Student: Which surface of the target does this binder cover?

Tutor: The target is a DUF4375 domain-containing protein from Eubacteriales. The 63-residue minibinder lies along an exposed strand and covers the neighbouring helices, a surface that mixes acidic and hydrophobic side chains. All structures and binding effects here come from computation, not measurement.

Student: The target sequence is: MLKGFEDAFVDVQASVISLCLELLSNSGRTAEKIYVYLYQNNDIDYIDAFFEQEGKLYTTNDWFPAEKISDFFDCGVEDIEKLIDICNAYDSKCPHELKLIYNVVTKSFDSEYNYENIIDIGEKSVVELAKDWFDDCDKNITK

The starting binder is: MLVKILFYPFYRDKDGDTRVEVHLETPSGELGFVSVLAEDFFENFKNESELWVDEDGVIIDNN

The two are predicted to dock like this:
């Protein structure tokens, strides 16, 4: 039986979370929640991650040397390209923006997709979009 | 003038090049950024773990 679109799509998202877990493990860091921001369009591929521990939200720049972040980024872009390939193979619309949340403690996974190319219709860069989401997540923690 | 490096997200551009958006803060708190190729970033911004700041929080480049 061939793997369906939904299973293939979720498996790549799980791969992205595994990259974050490897980054944590290799650096000796611990997080309770992992947040991943993914964006793609014809002009850019973008991935970044945020880590929640003891009521505070940390960026990759806070915790990891640039070389490790670069390795994470390269692998993350490969996963973005896999997502695009899967969507094309199944004639399914590929989201431009993906927001992933993995609770390391409970093992629960949540995702939110946006199929509009926000960069084309807005004046914000992908870095600004990721920062906006960081700020939203941070506000929810500190409430 | 000495400036503080705040953060440096990576992205892949339309040509397939990996770039770094290096965000900077001046002593007066003015914000800016430069976009450089990742290879140039690693050649030119090597010591992020050894950065010094002055009393205004500006990171001093030790090269």
């Amino acid at each position: 039986m061939l793997k369906g679109f939904e299973d293939a799509f979720v498996d790549v998202q799980a791969s992205v979370i595994s990259l974050c877990l490897e980054l944590l493990s290799n650096s000796g860091r611990t997080a309770e929640k992992i947040y991943v921001y993914l964006y793609q369009n014809n002009d850019i591929d973008y991935i970044d991650a945020f880590f929640e521990q003891e009521g505070k939200l940390y960026t990759t720049n806070d915790w990891f040397p640039a070389e490790k972040i670069s390795d994470f980024f390269d692998c993350g872009v490969e996963d973005i390209e896999k997502l695009i390939d899967i969507c094309n193979a199944y004639d399914s619309k590929c989201p431009h923006e993906l927001k992933l949340i993995y609770n390391v403690v409970t093992k629960s996974f949540d995702s939110e997709y946006n199929y509009e190319n926000i960069i084309d219709i807005g004046e914000k860069s992908v870095v600004e979009l990721a920062k906006d989401w960081f700020d939203d997540c941070d506000k929810n923690i500190t409430k | 003038m000495l400036v503080k490096i705040l953060f440096y997200p990576f992205y892949r551009d339309k040509d397939g090049d990996t770039r770094v958006e290096v965000h900077l803060e001046t002593p007066s708190g003015e914000l800016g950024f430069v976009s450089v190729l990742a290879e140039d970033f690693f050649e030119n911004f090597k010591n992020e773990s050894e950065l010094w700041v002055d009393e205004d929080g500006v990171i001093i480049d030790n090269n």

Which binds more tightly, the starting design or a mutant with K14S and I59E?

Tutor: The mutant is predicted to, so it becomes the running best. Binder position 14, in a loop, forms a backbone hydrogen bond with target D43 as either lysine or serine, and position 59 has no steady target contact. Binder F41 and E48 lose their contacts with target A66. None of this explains the gain, and neither mutation can take sole credit.

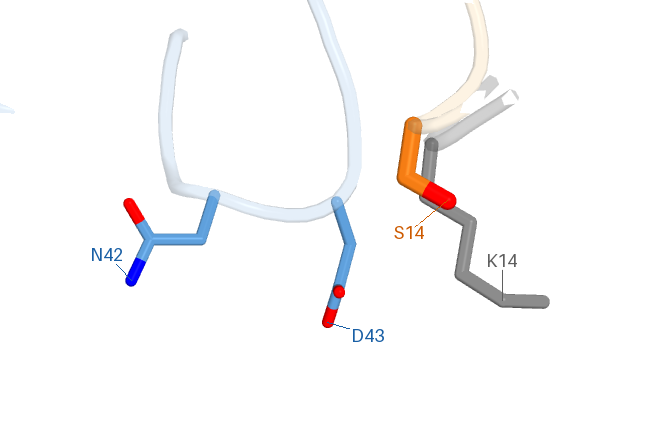
K14S beside target N42 and D43, with the old side chain gray, the new one orange and target residues blue. Each close-up shows one of several predicted models, with close polar atoms joined by dashes; some don't hold up in repeat predictions, and the text doesn't count them.

Student: What would you expect F45W to do to binding strength?

Tutor: Probably nothing, so the running best stays. Binder F45, in a loop, rests against target A66. The larger tryptophan makes no steady contact, which suggests that this touch is dispensable.

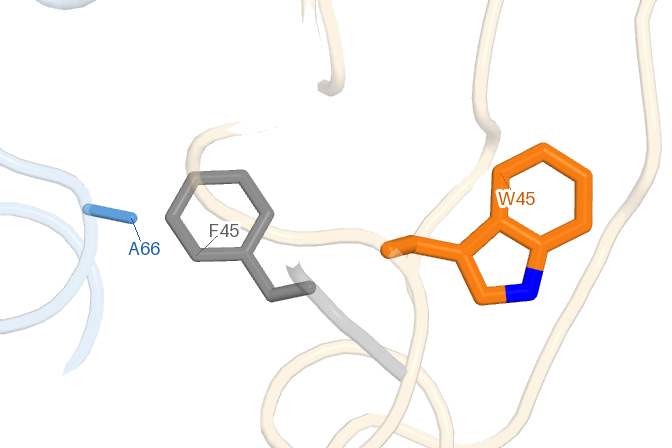
F45W with target A66.

Student: Do Y8Q and P9M together improve affinity?

Tutor: No, predicted affinity drops sharply. In the binder's first strand, Y8 lies against target N61, A66 and I69. Glutamine keeps the backbone hydrogen bond to N61 and adds another, but loses that packing. Methionine at 9 still meets target V127 while trading Y46 for D48. Lost hydrophobic contact may be the cost, through either mutation.

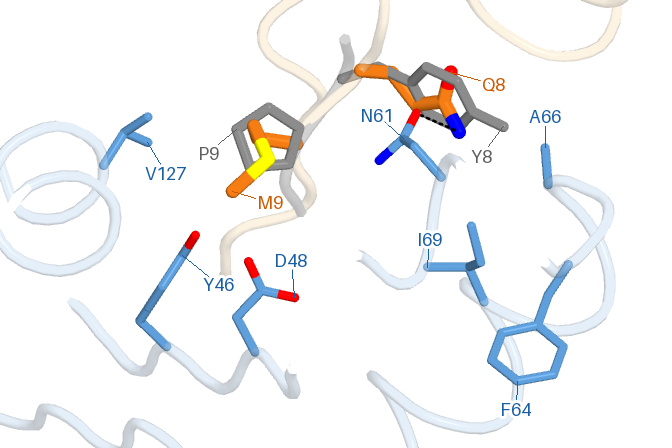
Y8Q and P9M with target Y46, D48, N61, A66, I69 and V127.

Student: How would H23W change the interaction?

Tutor: It is predicted to weaken it greatly. H23, in the binder's second strand, only grazes target V127, and tryptophan does the same. The contacts don't explain such a large loss.

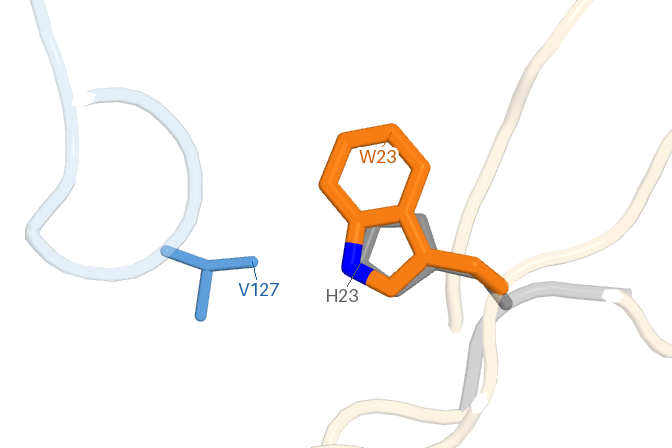
H23W with target V127.

Student: Compare the S14K, L51A mutant with the running best. Which binds more tightly?

Tutor: Neither; their predicted binding looks equivalent. Lysine keeps the backbone bond to target D43, and position 51, in the binder's fourth strand, has no steady target contact either way. A salt bridge appears between binder K46 and target E67 without a net benefit.

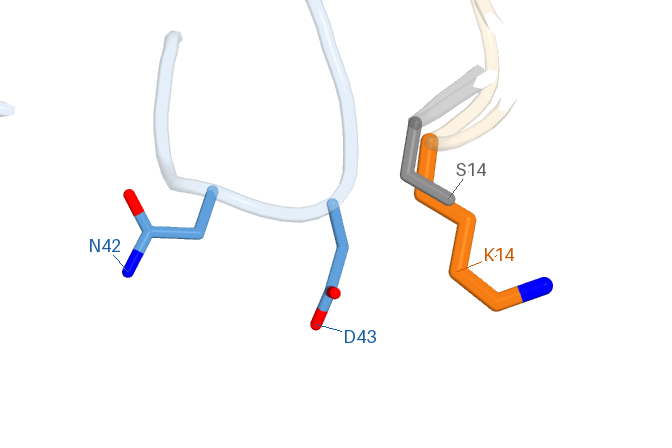
S14K with target N42 and D43.

Student: What should I expect from F10G with F42H?

Tutor: Probably much weaker binding. F10, in the binder's first strand, sits against target I69, S70 and F73, while F42, in its helix, covers target A66, E67 and S70. The mutant loses both sets of contacts and docks differently, with a backbone hydrogen bond from G10 to target K82. Losing both phenyl rings plausibly loosens the hold on this target helix, and glycine may also destabilize the strand.

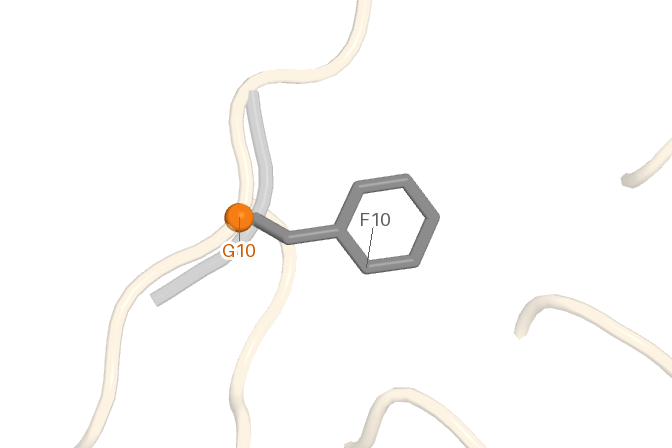
F10G with the old binder laid onto the new pose, and no target residue close enough to draw.

Student: Does H23L improve affinity?

Tutor: No, computed affinity falls steeply. Histidine only brushes target V127, yet with leucine the binder has no reliable placement. Since tryptophan also fares badly, histidine's shape or polarity may support the binder's own structure, though that is an inference.

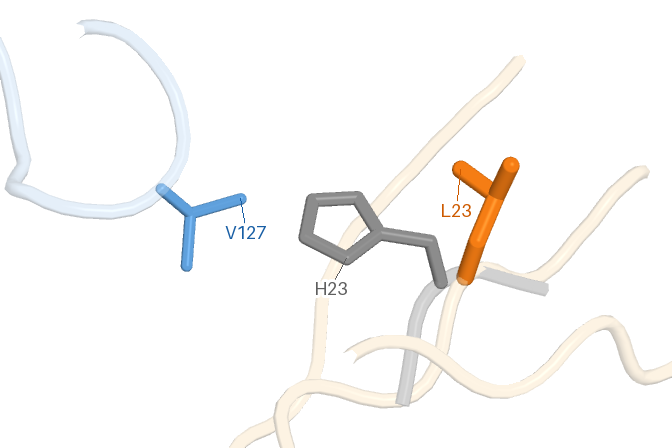
H23L with target V127.

Student: How would P9S with A38E change the interaction?

Tutor: They are predicted to strengthen it, and both join the running best. Serine keeps proline's contacts with target Y46 and V127 and adds hydrogen bonds to Y46 and D48, so a small hydroxyl seems to suit this partly polar spot. E38, in the binder's helix, hydrogen bonds to target S70, although it lies near the like-charged D74. Binder Y11 also gains contact with target I44, and binder E21 bonds to target S125. The two mutations' shares can't be separated.

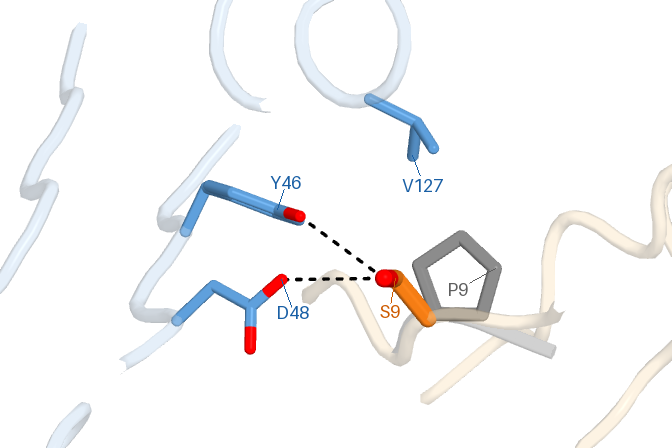
P9S with target Y46, D48 and V127.

Student: Which binds more tightly, the F7Y, Y11F mutant or the running best?

Tutor: They look equivalent in the predictions. Both positions are in the binder's first strand. Tyrosine at 7 keeps target V127 and reaches K131, while phenylalanine at 11 exchanges a firm contact with target I44 for glancing ones with I44, D45, Y46 and F73. The effects may be small or may cancel.

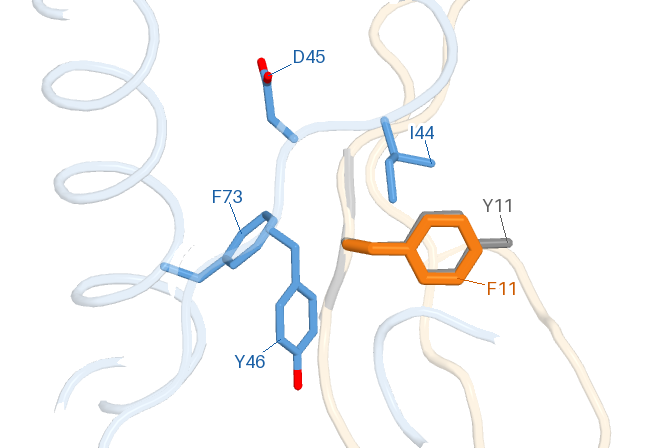
Y11F with target I44, D45, Y46 and F73.

Student: What would Y8M with F10L do to binding?

Tutor: Probably weaken it a great deal. Methionine keeps the backbone bond to target N61 and touches A66 and I69, but no longer lies against N61. Leucine retains target S70 and F73 but loses I69. Binder S9 also loses its packing with target Y46, and binder E21 its bond to target S125. Hydrophobic character alone apparently can't replace this pair of rings.

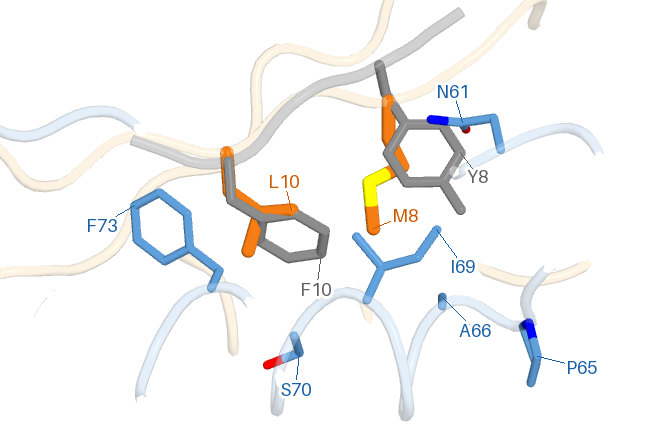
Y8M and F10L with target N61, A66, I69, S70 and F73.

Student: Is affinity improved by F10Y with F41I?

Tutor: No, it is predicted to drop heavily. Binder F10 normally fits against target I69, S70 and F73, and F41, in the binder's helix, skims target A66. The mutant finds no convincing docked position. The added hydroxyl might crowd the interface, or isoleucine might disturb the binder's fold.

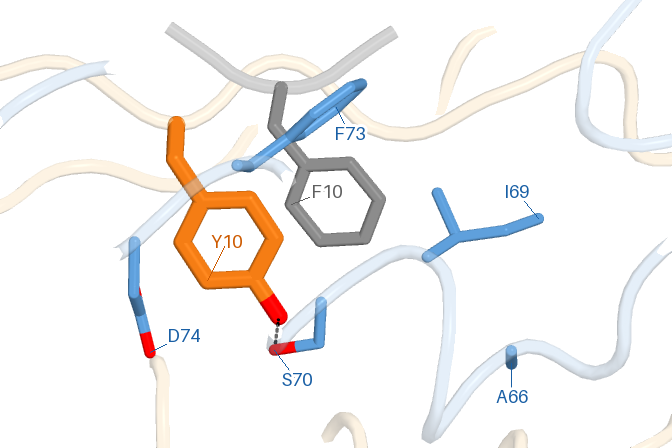
F10Y with target A66, I69, S70, F73 and D74.

Student: How would F45L alter the interaction?

Tutor: It is expected to strengthen it, and it is carried forward. Binder F45 by now only grazes target A66, and leucine makes no steady contact, so the interface offers no explanation. As tryptophan changes little here, the smaller leucine may simply fit the binder's loop better.

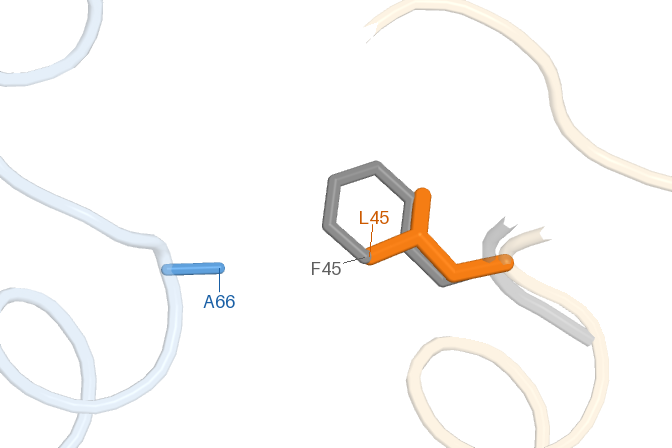
F45L with target A66.

Student: Compare Y8S plus S14E with the running best. Which holds the target more tightly?

Tutor: The running best does, as modelled. Serine at 8 preserves the backbone bond to target N61 but gives up the ring's contacts with N61, A66 and I69. Glutamate at 14 keeps its backbone bond too, but brings negative charge beside target D43. Lost packing and repulsion could both contribute.

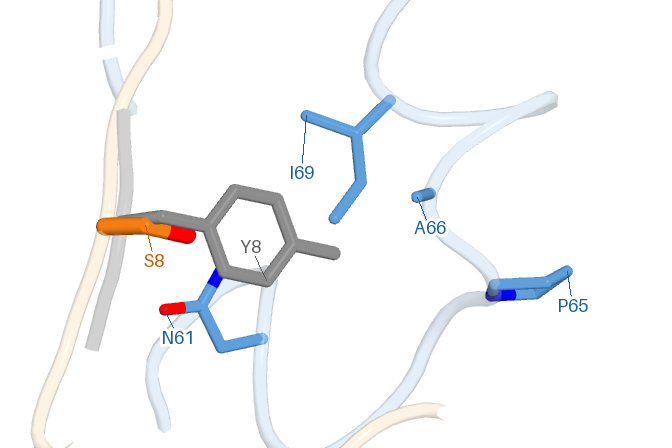
Y8S with target N61, P65, A66 and I69.

Student: What would you expect from F7Y alone?

Tutor: Probably no change in binding. Binder F7 now touches target V127 and K131. Tyrosine keeps only V127, and binder S9 loses its hydrogen bond to target D48, at no evident cost.

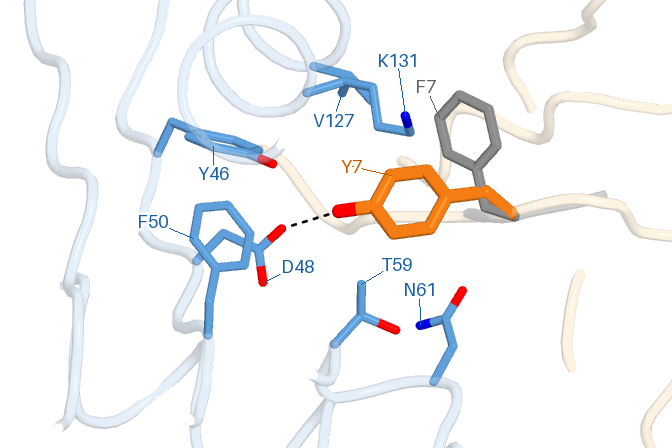
F7Y with target Y46, D48, N61, V127 and K131.

Student: Does F7Y improve affinity when paired with S14K?

Tutor: No, predicted affinity is steady. Here tyrosine touches both target V127 and K131, as phenylalanine does, and lysine preserves the backbone bond to target D43. Either ring seems acceptable at binder position 7.

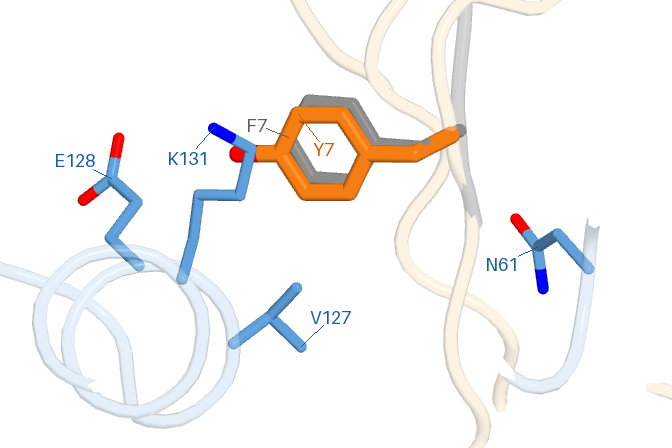
F7Y with target N61, V127, E128 and K131.

Student: How would F10N change the interaction?

Tutor: It likely wouldn't change predicted binding, so F10 stays. Asparagine keeps target F73 but loses I69 and S70, and binder Y8 loses target A66. The contacts don't explain this tolerance, but it warns against blaming position 10 alone for the earlier double mutants.

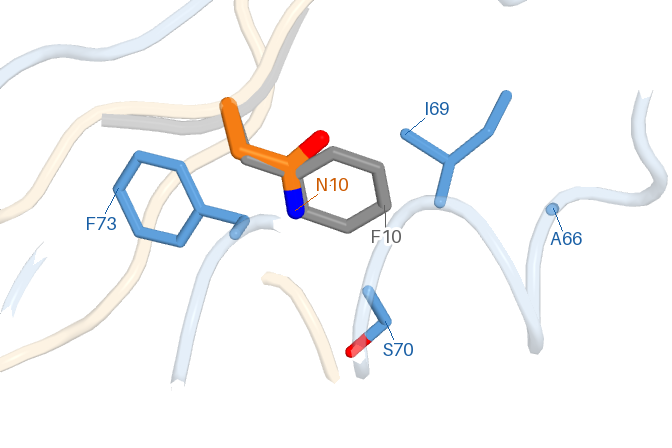
F10N with target A66, I69, S70 and F73.

Student: Which binds more tightly, the S14K, N63L mutant or the running best?

Tutor: Neither, by prediction. The backbone bond to target D43 persists, and position 63, at the binder's end, has no steady target contact before or after. Lysine again looks as good as serine at 14, which fits a contact made mainly through the backbone.

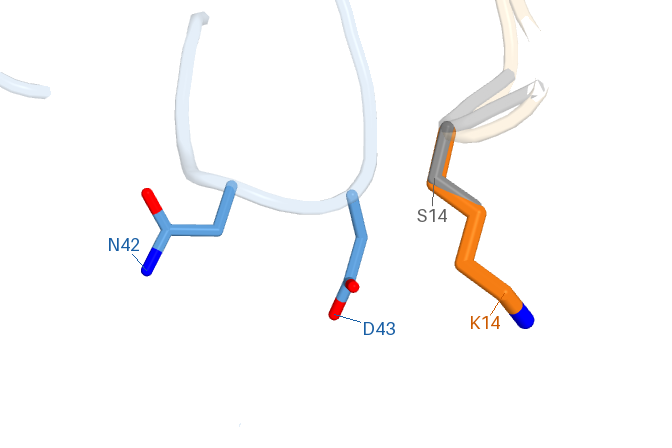
S14K with target N42 and D43.

Student: What would F10Y with Y11R do to binding strength?

Tutor: Probably weaken it severely. In the running best, F10 meets target I69, S70 and F73, and Y11 meets target I44, but the mutant can't be placed with confidence. Both mutants containing F10Y behave this way, casting suspicion on the hydroxyl, though a charged arginine beside hydrophobic I44 could also hurt.

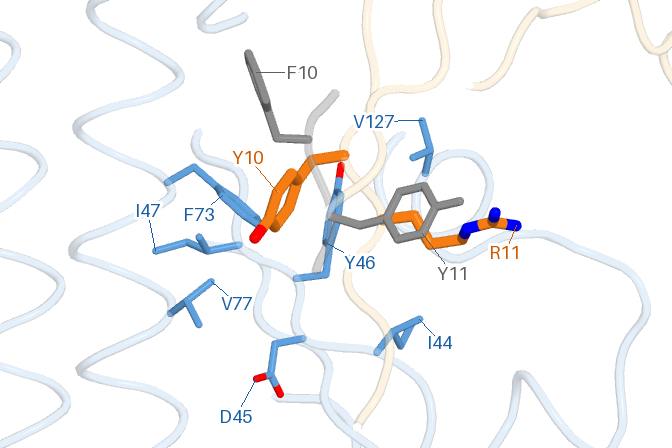
F10Y and Y11R laid onto the earlier design's pose, with target I44, D45, Y46, F73 and V77.

Student: Which design is best overall?

Tutor: The one carrying P9S, K14S, A38E, F45L and I59E. It is predicted to bind far better than the start, with a confidently modelled interface. Its sequence is: MLVKILFYSFYRDSDGDTRVEVHLETPSGELGFVSVLEEDFFENLKNESELWVDEDGVEIDNN

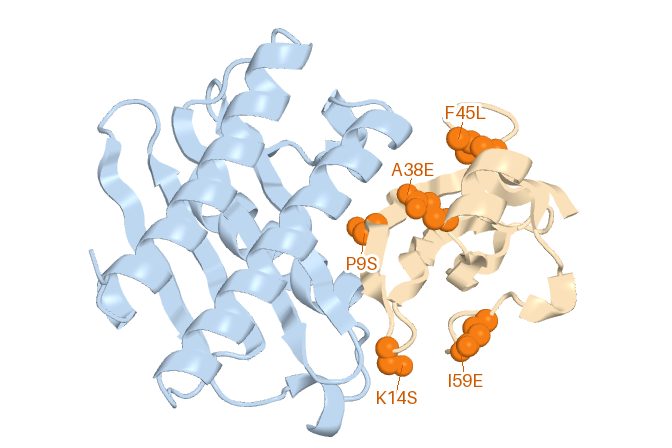
The final complex, with the target pale blue, the binder pale orange and side chains that differ from the start as orange spheres.

Student: What does this target want from a binder?

Tutor: The predictions favor a backbone that pairs with the target's, through binder R12 to target D45 and binder position 14 to target D43. R12 also forms a salt bridge with target D74 and touches F73 and V77, though no mutant tests it. Serine or lysine suits position 14.

Around that pairing, they favor ring packing: binder Y8 against target N61, A66 and I69, binder F10 and F42 along the target helix bearing S70, and phenylalanine or tyrosine at binder positions 7 and 11. Position 10 also tolerates asparagine. Binder S9 and E38, favored as a pair, supply hydrogen bonds to target Y46, D48 and S70, and leucine is preferred at binder position 45 despite lacking a steady contact.

The predictions argue against replacing binder H23 with tryptophan or leucine. On the less direct evidence of double mutants, they also disfavor removing the ring at 8, putting glycine, leucine or tyrosine at 10, and placing an acid at 14 beside target D43.